The target is ferredoxin from Paenibacillus mucilaginosus: MITLKGRQGSKTVEPETGFTIVDMALKHGVEWGFSCLRGTCSRCRCQVVEGAEHLSAPTDEELDNLGDEEIEEGFRLGCQATVRSAGAVTIVHKPYF

The starting binder is a nanobody, numbered sequentially along its chain: QVQLVESGGGLVQAGDSLRLSCAASGRTSSIRALGWFRQAPGKERERVASINTLSGGTDYADSVKGRFTISRDNAKRTLYLQMNTLKPEDTAVYYCAAAYYYEGLYWGQGTQVTVSS

All structures here, and every verdict on whether an edit helps, hurts or preserves binding, are computed rather than measured.

The first step gives the binder tyrosine in place of Leu34 (CDR1) and phenylalanine in place of Asn52 (CDR2). Predicted binding trails that of the incumbent, the best design so far, which stays. Leu34 only grazes the target's Phe97, whereas Asn52 hydrogen-bonds to its Ser42 and Asn65 backbone. A phenyl ring cannot make those bonds, a possible cost, though the variant has no reliable pose to inspect.

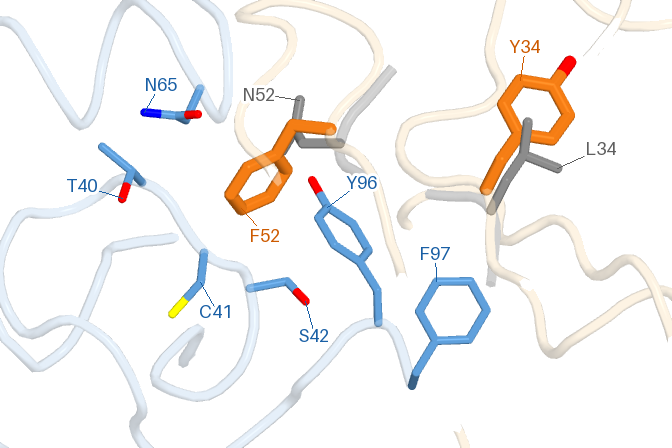
Phenylalanine in place of Asn52 and tyrosine in place of Leu34 near the target's Ser42, Asn65 and Phe97, with old side chains gray, new ones orange and target residues blue. Dashes in these pictures mark polar contacts in a single prediction; the text counts only contacts that most of the models share.

The next step puts tyrosine in place of Asp59 (CDR2) and isoleucine in place of Tyr101 (CDR3). Modelled affinity decreases, and neither edit is kept. Asp59 hydrogen-bonds to the target's Ser35 and lies against Cys41 and Arg43. Tyr101 rests on the target's Glu69, Glu70, Glu73 and Phe75, its backbone bonding to Arg45. The variant's placement is uncertain, and either edit could be responsible.

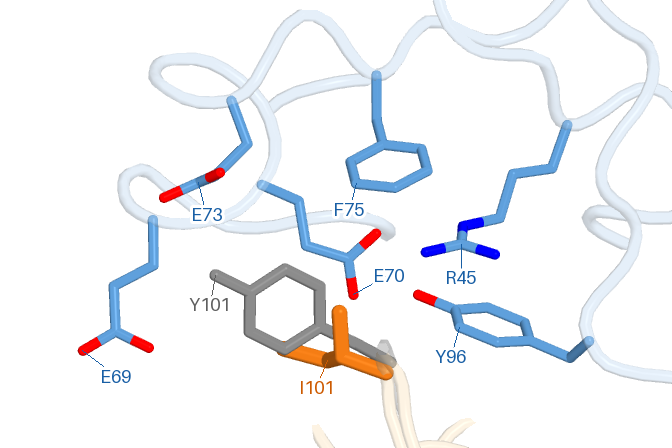
Isoleucine in place of Tyr101, beside the target's Arg45, Glu69, Glu70, Glu73 and Phe75.

With valine in place of Leu34 and aspartate in place of Tyr101, the binder is predicted to hold the target more loosely, so the incumbent stands. No trustworthy pose emerges. Leu34 has little contact to lose, while aspartate would bring negative charge to the target's glutamate cluster, making repulsion a plausible explanation.

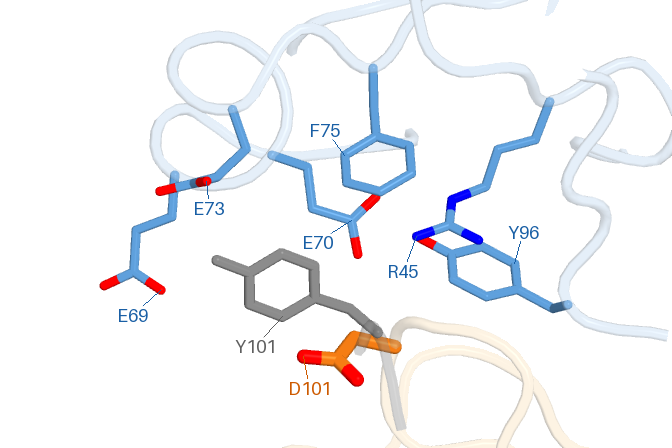
Aspartate in place of Tyr101, with the target's Glu69, Glu70, Glu73 and Phe75.

Leucine in place of Tyr102 (CDR3) gives computed binding that resembles the incumbent's, and is not adopted. The tyrosine hydrogen-bonds to the target's Glu73 and touches both it and Phe75, while leucine retains only the Phe75 contact. The bond to Glu73 therefore seems dispensable.

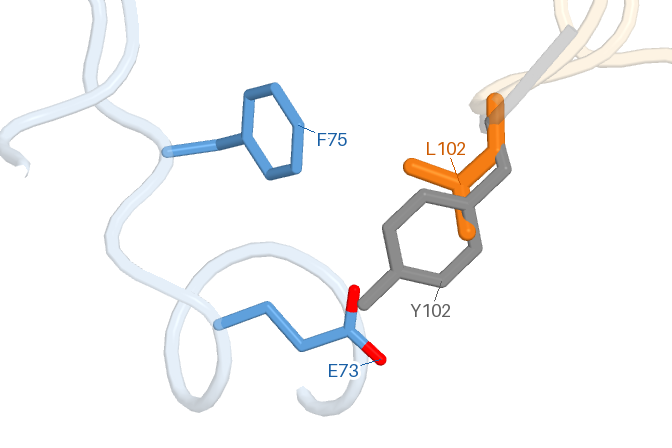
Leucine in place of Tyr102, next to the target's Glu73 and Phe75.

Another step combines glutamate in place of Gly57 (CDR2) with aspartate in place of Tyr101. Predicted affinity falls sharply, and both edits are dropped. Gly57 just brushes the target's Thr40. Aspartate may again be repelled by the target's glutamates, and the new side chain at 57 may add to the cost, but no dependable pose shows how.

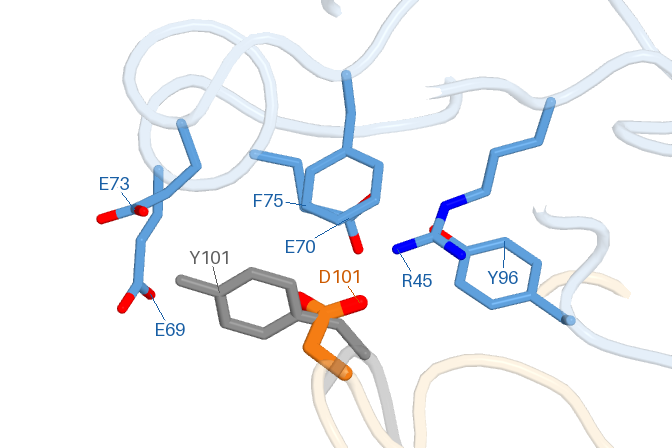
Aspartate in place of Tyr101, overlaid on the earlier design's pose near the target's Glu69, Glu70 and Glu73.

Given leucine in place of Arg32 (CDR1) and histidine in place of Tyr101, the binder is expected to bind far more loosely, and the incumbent remains. Arg32 forms salt bridges with the target's Glu69 and Glu70 and leans on Tyr96. Leucine cannot pair with those charges, although histidine's share of the loss is unknown and the variant's pose is unresolved.

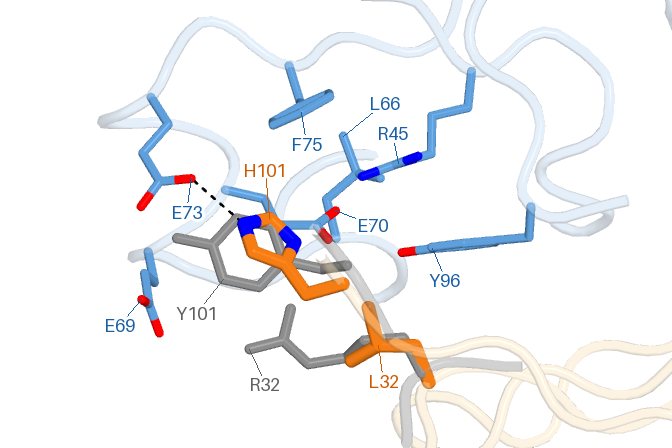
Leucine in place of Arg32 and histidine in place of Tyr101, with the target's Glu69, Glu70, Phe75 and Tyr96.

With phenylalanine in place of Arg32 as the sole edit, predicted binding falls far behind the incumbent's, and the arginine stays. The variant finds no convincing pose. A ring could in principle pack against the target's Tyr96, but offers Glu69 and Glu70 no countercharge, which suggests that arginine's charge is central here.

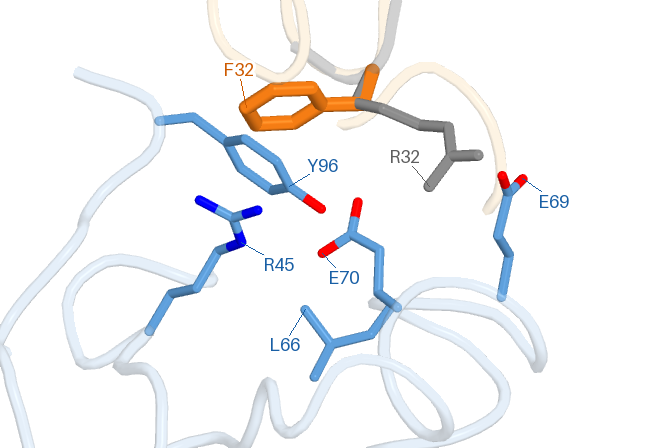
Phenylalanine in place of Arg32, overlaid on the earlier design's pose by the target's Glu69, Glu70 and Tyr96.

The following step sets phenylalanine in place of Ala33 (CDR1) and histidine in place of Leu54 (CDR2). Computed affinity drops steeply, and the pair is discarded. Ala33 sits against the target's Tyr96 and Phe97, and Leu54 against its Leu66. A rigid ring at 33 may crowd the target's aromatics, but without a credible pose this remains a guess.

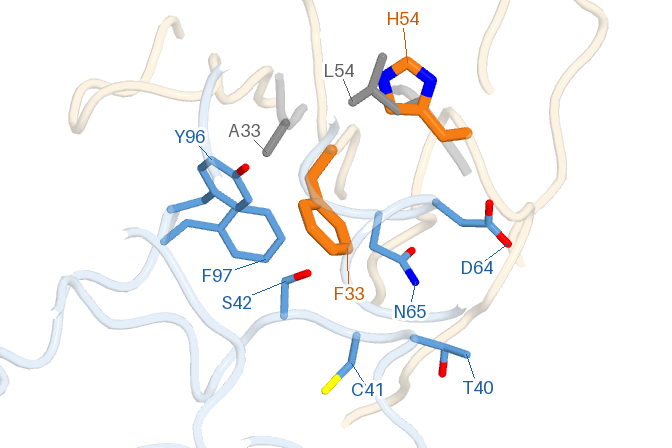
Phenylalanine in place of Ala33 and histidine in place of Leu54, near the target's Asn65, Tyr96 and Phe97.

Carrying phenylalanine in place of Leu34 and tyrosine in place of Ser55 (CDR2), the binder is modelled as binding much more weakly, and neither edit survives. Ser55 nestles against the target's Asn65 and hydrogen-bonds to it, an arrangement the far longer tyrosine may not reproduce. The variant cannot be placed with confidence, and the edit at 34 may also contribute.

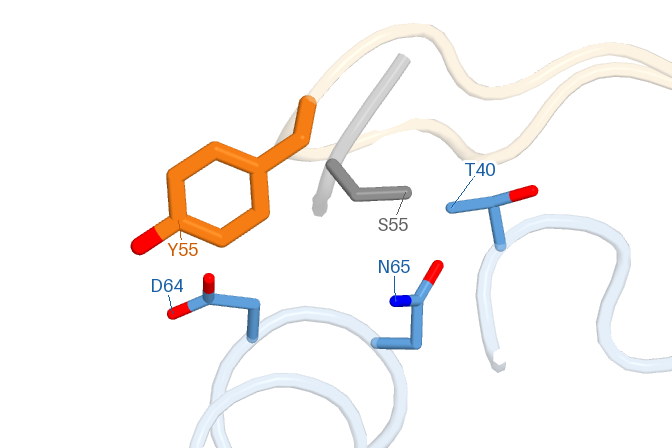
Tyrosine in place of Ser55, overlaid on the earlier design's pose beside the target's Thr40, Asp64 and Asn65.

With valine in place of Ser50 (CDR2) and glycine in place of Ala97 (CDR3), predicted binding surpasses the incumbent's, and this variant takes over. Both old side chains touch the target's Phe97. Valine keeps that contact with a more hydrophobic surface, glycine nearly gives it up, and the binder's framework Trp107 now reaches the ring. Better nonpolar packing may outweigh the loss of the bond from the binder's Asn52 to the target's Ser42, though neither edit can be credited alone.

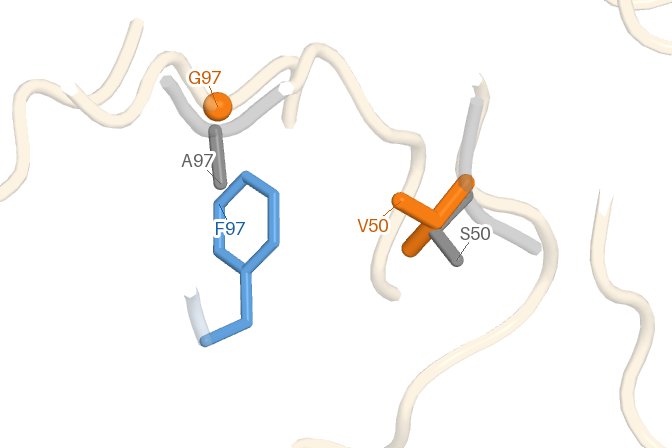
Valine in place of Ser50 and glycine in place of Ala97, around the target's Phe97.

The next step brings glutamine in place of Ala33 and leucine in place of Val50. Predicted affinity is about maintained, so the incumbent is kept. Glutamine preserves contact with the target's Tyr96 and Phe97 and adds a hydrogen bond to its Cys41 backbone, while leucine still meets Phe97. A salt bridge that the incumbent makes from Asp59 to the target's Arg43 disappears, perhaps cancelling any gain.

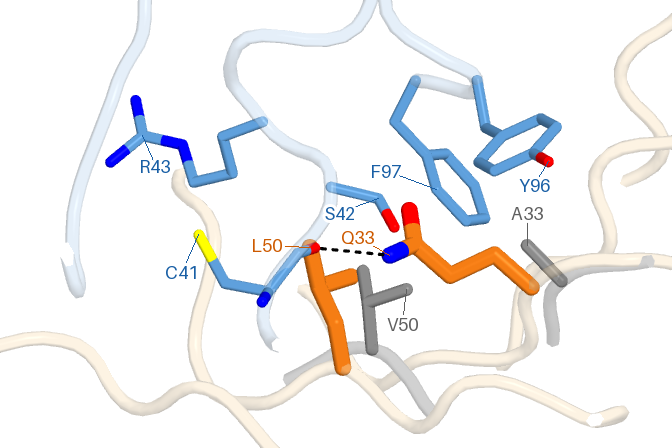
Glutamine in place of Ala33 and leucine in place of Val50, with the target's Cys41, Arg43, Tyr96 and Phe97.

With tryptophan in place of Arg32 and phenylalanine in place of Ala99 (CDR3), the binder is computed to bind far more loosely, and the edits are set aside. In the incumbent, Arg32 pairs with the target's Glu70 and bonds to its Leu66 backbone, while Ala99 fits against Tyr96 and Phe97. Lost charge and added bulk are both plausible causes, with no secure pose to separate them.

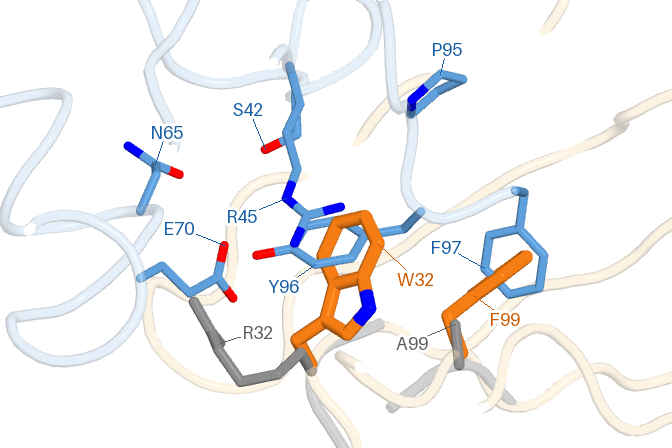
Tryptophan in place of Arg32 and phenylalanine in place of Ala99, overlaid on the earlier design's pose near the target's Glu70, Tyr96 and Phe97.

A further step puts glutamate in place of Arg32 and arginine in place of Leu54. Modelled binding lags far behind the incumbent's, and neither edit goes forward. Leu54 now only skims the target from Leu63 to Gly67. The variant's pose is unreliable, but reversing the charge at 32 would likely turn attraction to the target's Glu70 into repulsion.

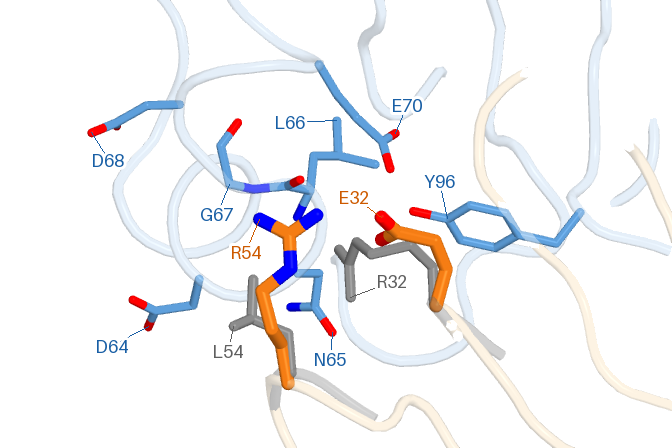
Glutamate in place of Arg32 and arginine in place of Leu54, overlaid on the earlier design's pose by the target's Asp64, Leu66, Asp68 and Glu70.

Proline in place of Leu105 (CDR3) increases predicted affinity, and the variant becomes the incumbent. Both residues lie against the target's Phe97. Elsewhere, the binder's Tyr101 regains its backbone bond to the target's Arg45 and Tyr102 its contact with Phe75, while Asp59 loses its bond to Ser35. Proline restricts the backbone, so it may steady CDR3 in a shape that suits this surface.

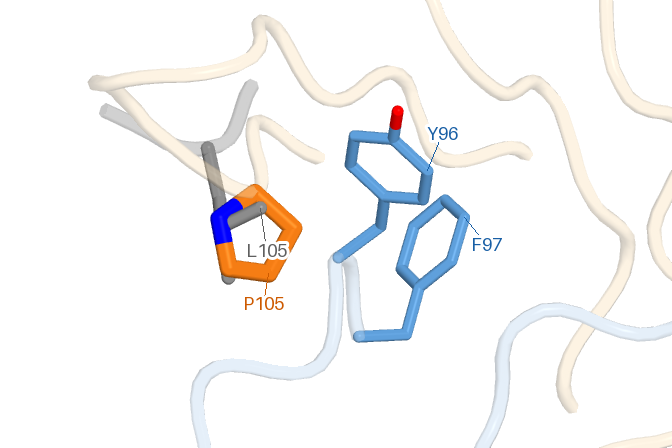
Proline in place of Leu105, beside the target's Tyr96 and Phe97.

With methionine in place of Tyr101 and asparagine in place of Tyr102, the binder is predicted to bind far more tightly, and both edits enter the incumbent. Methionine keeps the backbone bond to the target's Arg45 and the packing against Glu69, Glu70 and Phe75, and also reaches Glu73. Asparagine still touches Phe75. The tyrosines' hydrogen bonds to Glu69 and Glu73 vanish, as does contact between the binder's Leu54 and the target's Leu66. These contacts do not explain so large a gain, though slimmer side chains may let the loop settle better.

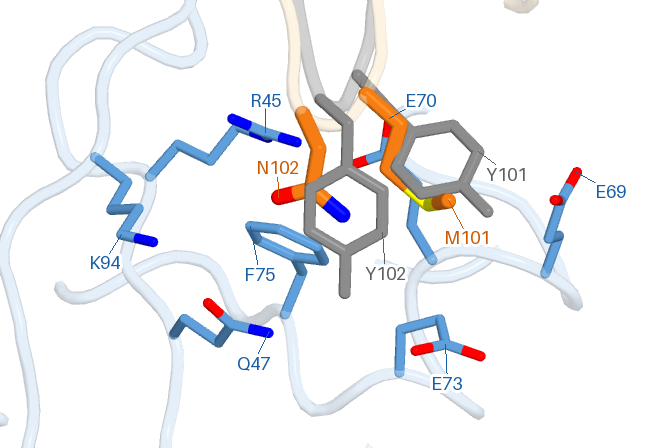
Methionine in place of Tyr101 and asparagine in place of Tyr102, with the target's Arg45, Glu69, Glu70, Glu73 and Phe75.

With methionine in place of Pro105, computed binding trails the incumbent's, and proline stays. Methionine still touches the target's Phe97, so the contacts give no explanation. Proline outperforming both leucine and methionine fits the idea that its rigidity or compact shape matters.

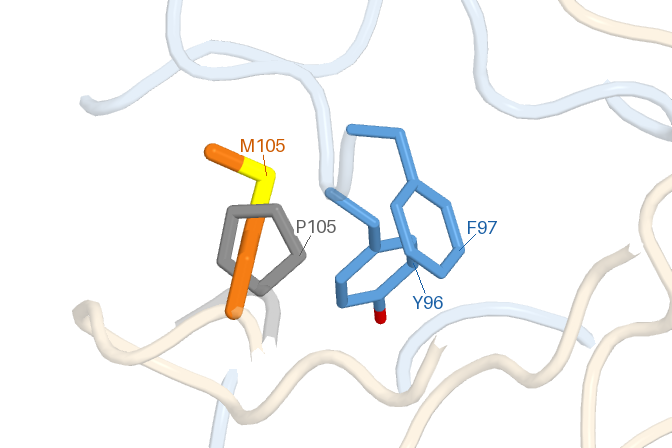
Methionine in place of Pro105, next to the target's Tyr96 and Phe97.

The best design overall carries Val50, Gly97, Met101, Asn102 and Pro105, has a confidently modelled interface, and is predicted to bind far better than the start: QVQLVESGGGLVQAGDSLRLSCAASGRTSSIRALGWFRQAPGKERERVAVINTLSGGTDYADSVKGRFTISRDNAKRTLYLQMNTLKPEDTAVYYCGAAYMNEGPYWGQGTQVTVSS

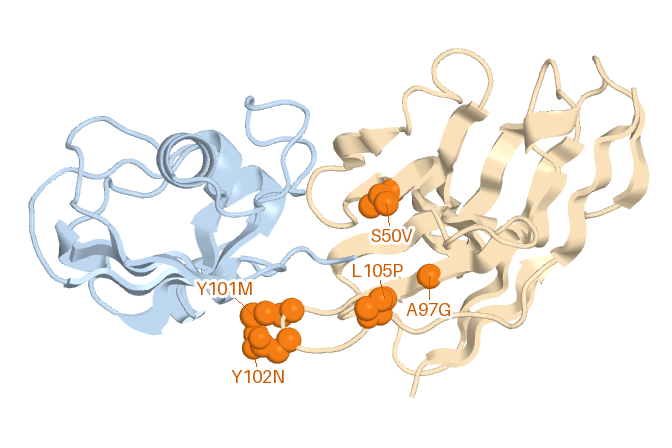
The final complex, with the target pale blue, the binder pale orange and side chains that differ from the start as orange spheres.

The predictions favor a binder that surrounds the target's Phe97 with nonpolar side chains, here Ala33, Phe37, Val50, Ala99, Pro105 and Trp107, with the alanines also meeting the target's Tyr96. They favor arginine at binder position 32, facing the target's Glu69 and Glu70, and proline at 105. Flexible, uncharged methionine at 101, paired with asparagine at 102, suits the target's glutamates and Phe75 while keeping the backbone bond to Arg45. Small polar residues complete the interface, with the binder's Asn52 and Ser55 bonding to the target's Asn65, and Asp59 pairing with its Arg43.

The predictions argue most clearly against replacing the binder's Arg32. They also disfavor methionine at 105 and, on evidence from paired edits only, aspartate at 101, replacement of Leu34, and aromatic rings at 33, 52, 55, 59 or 99.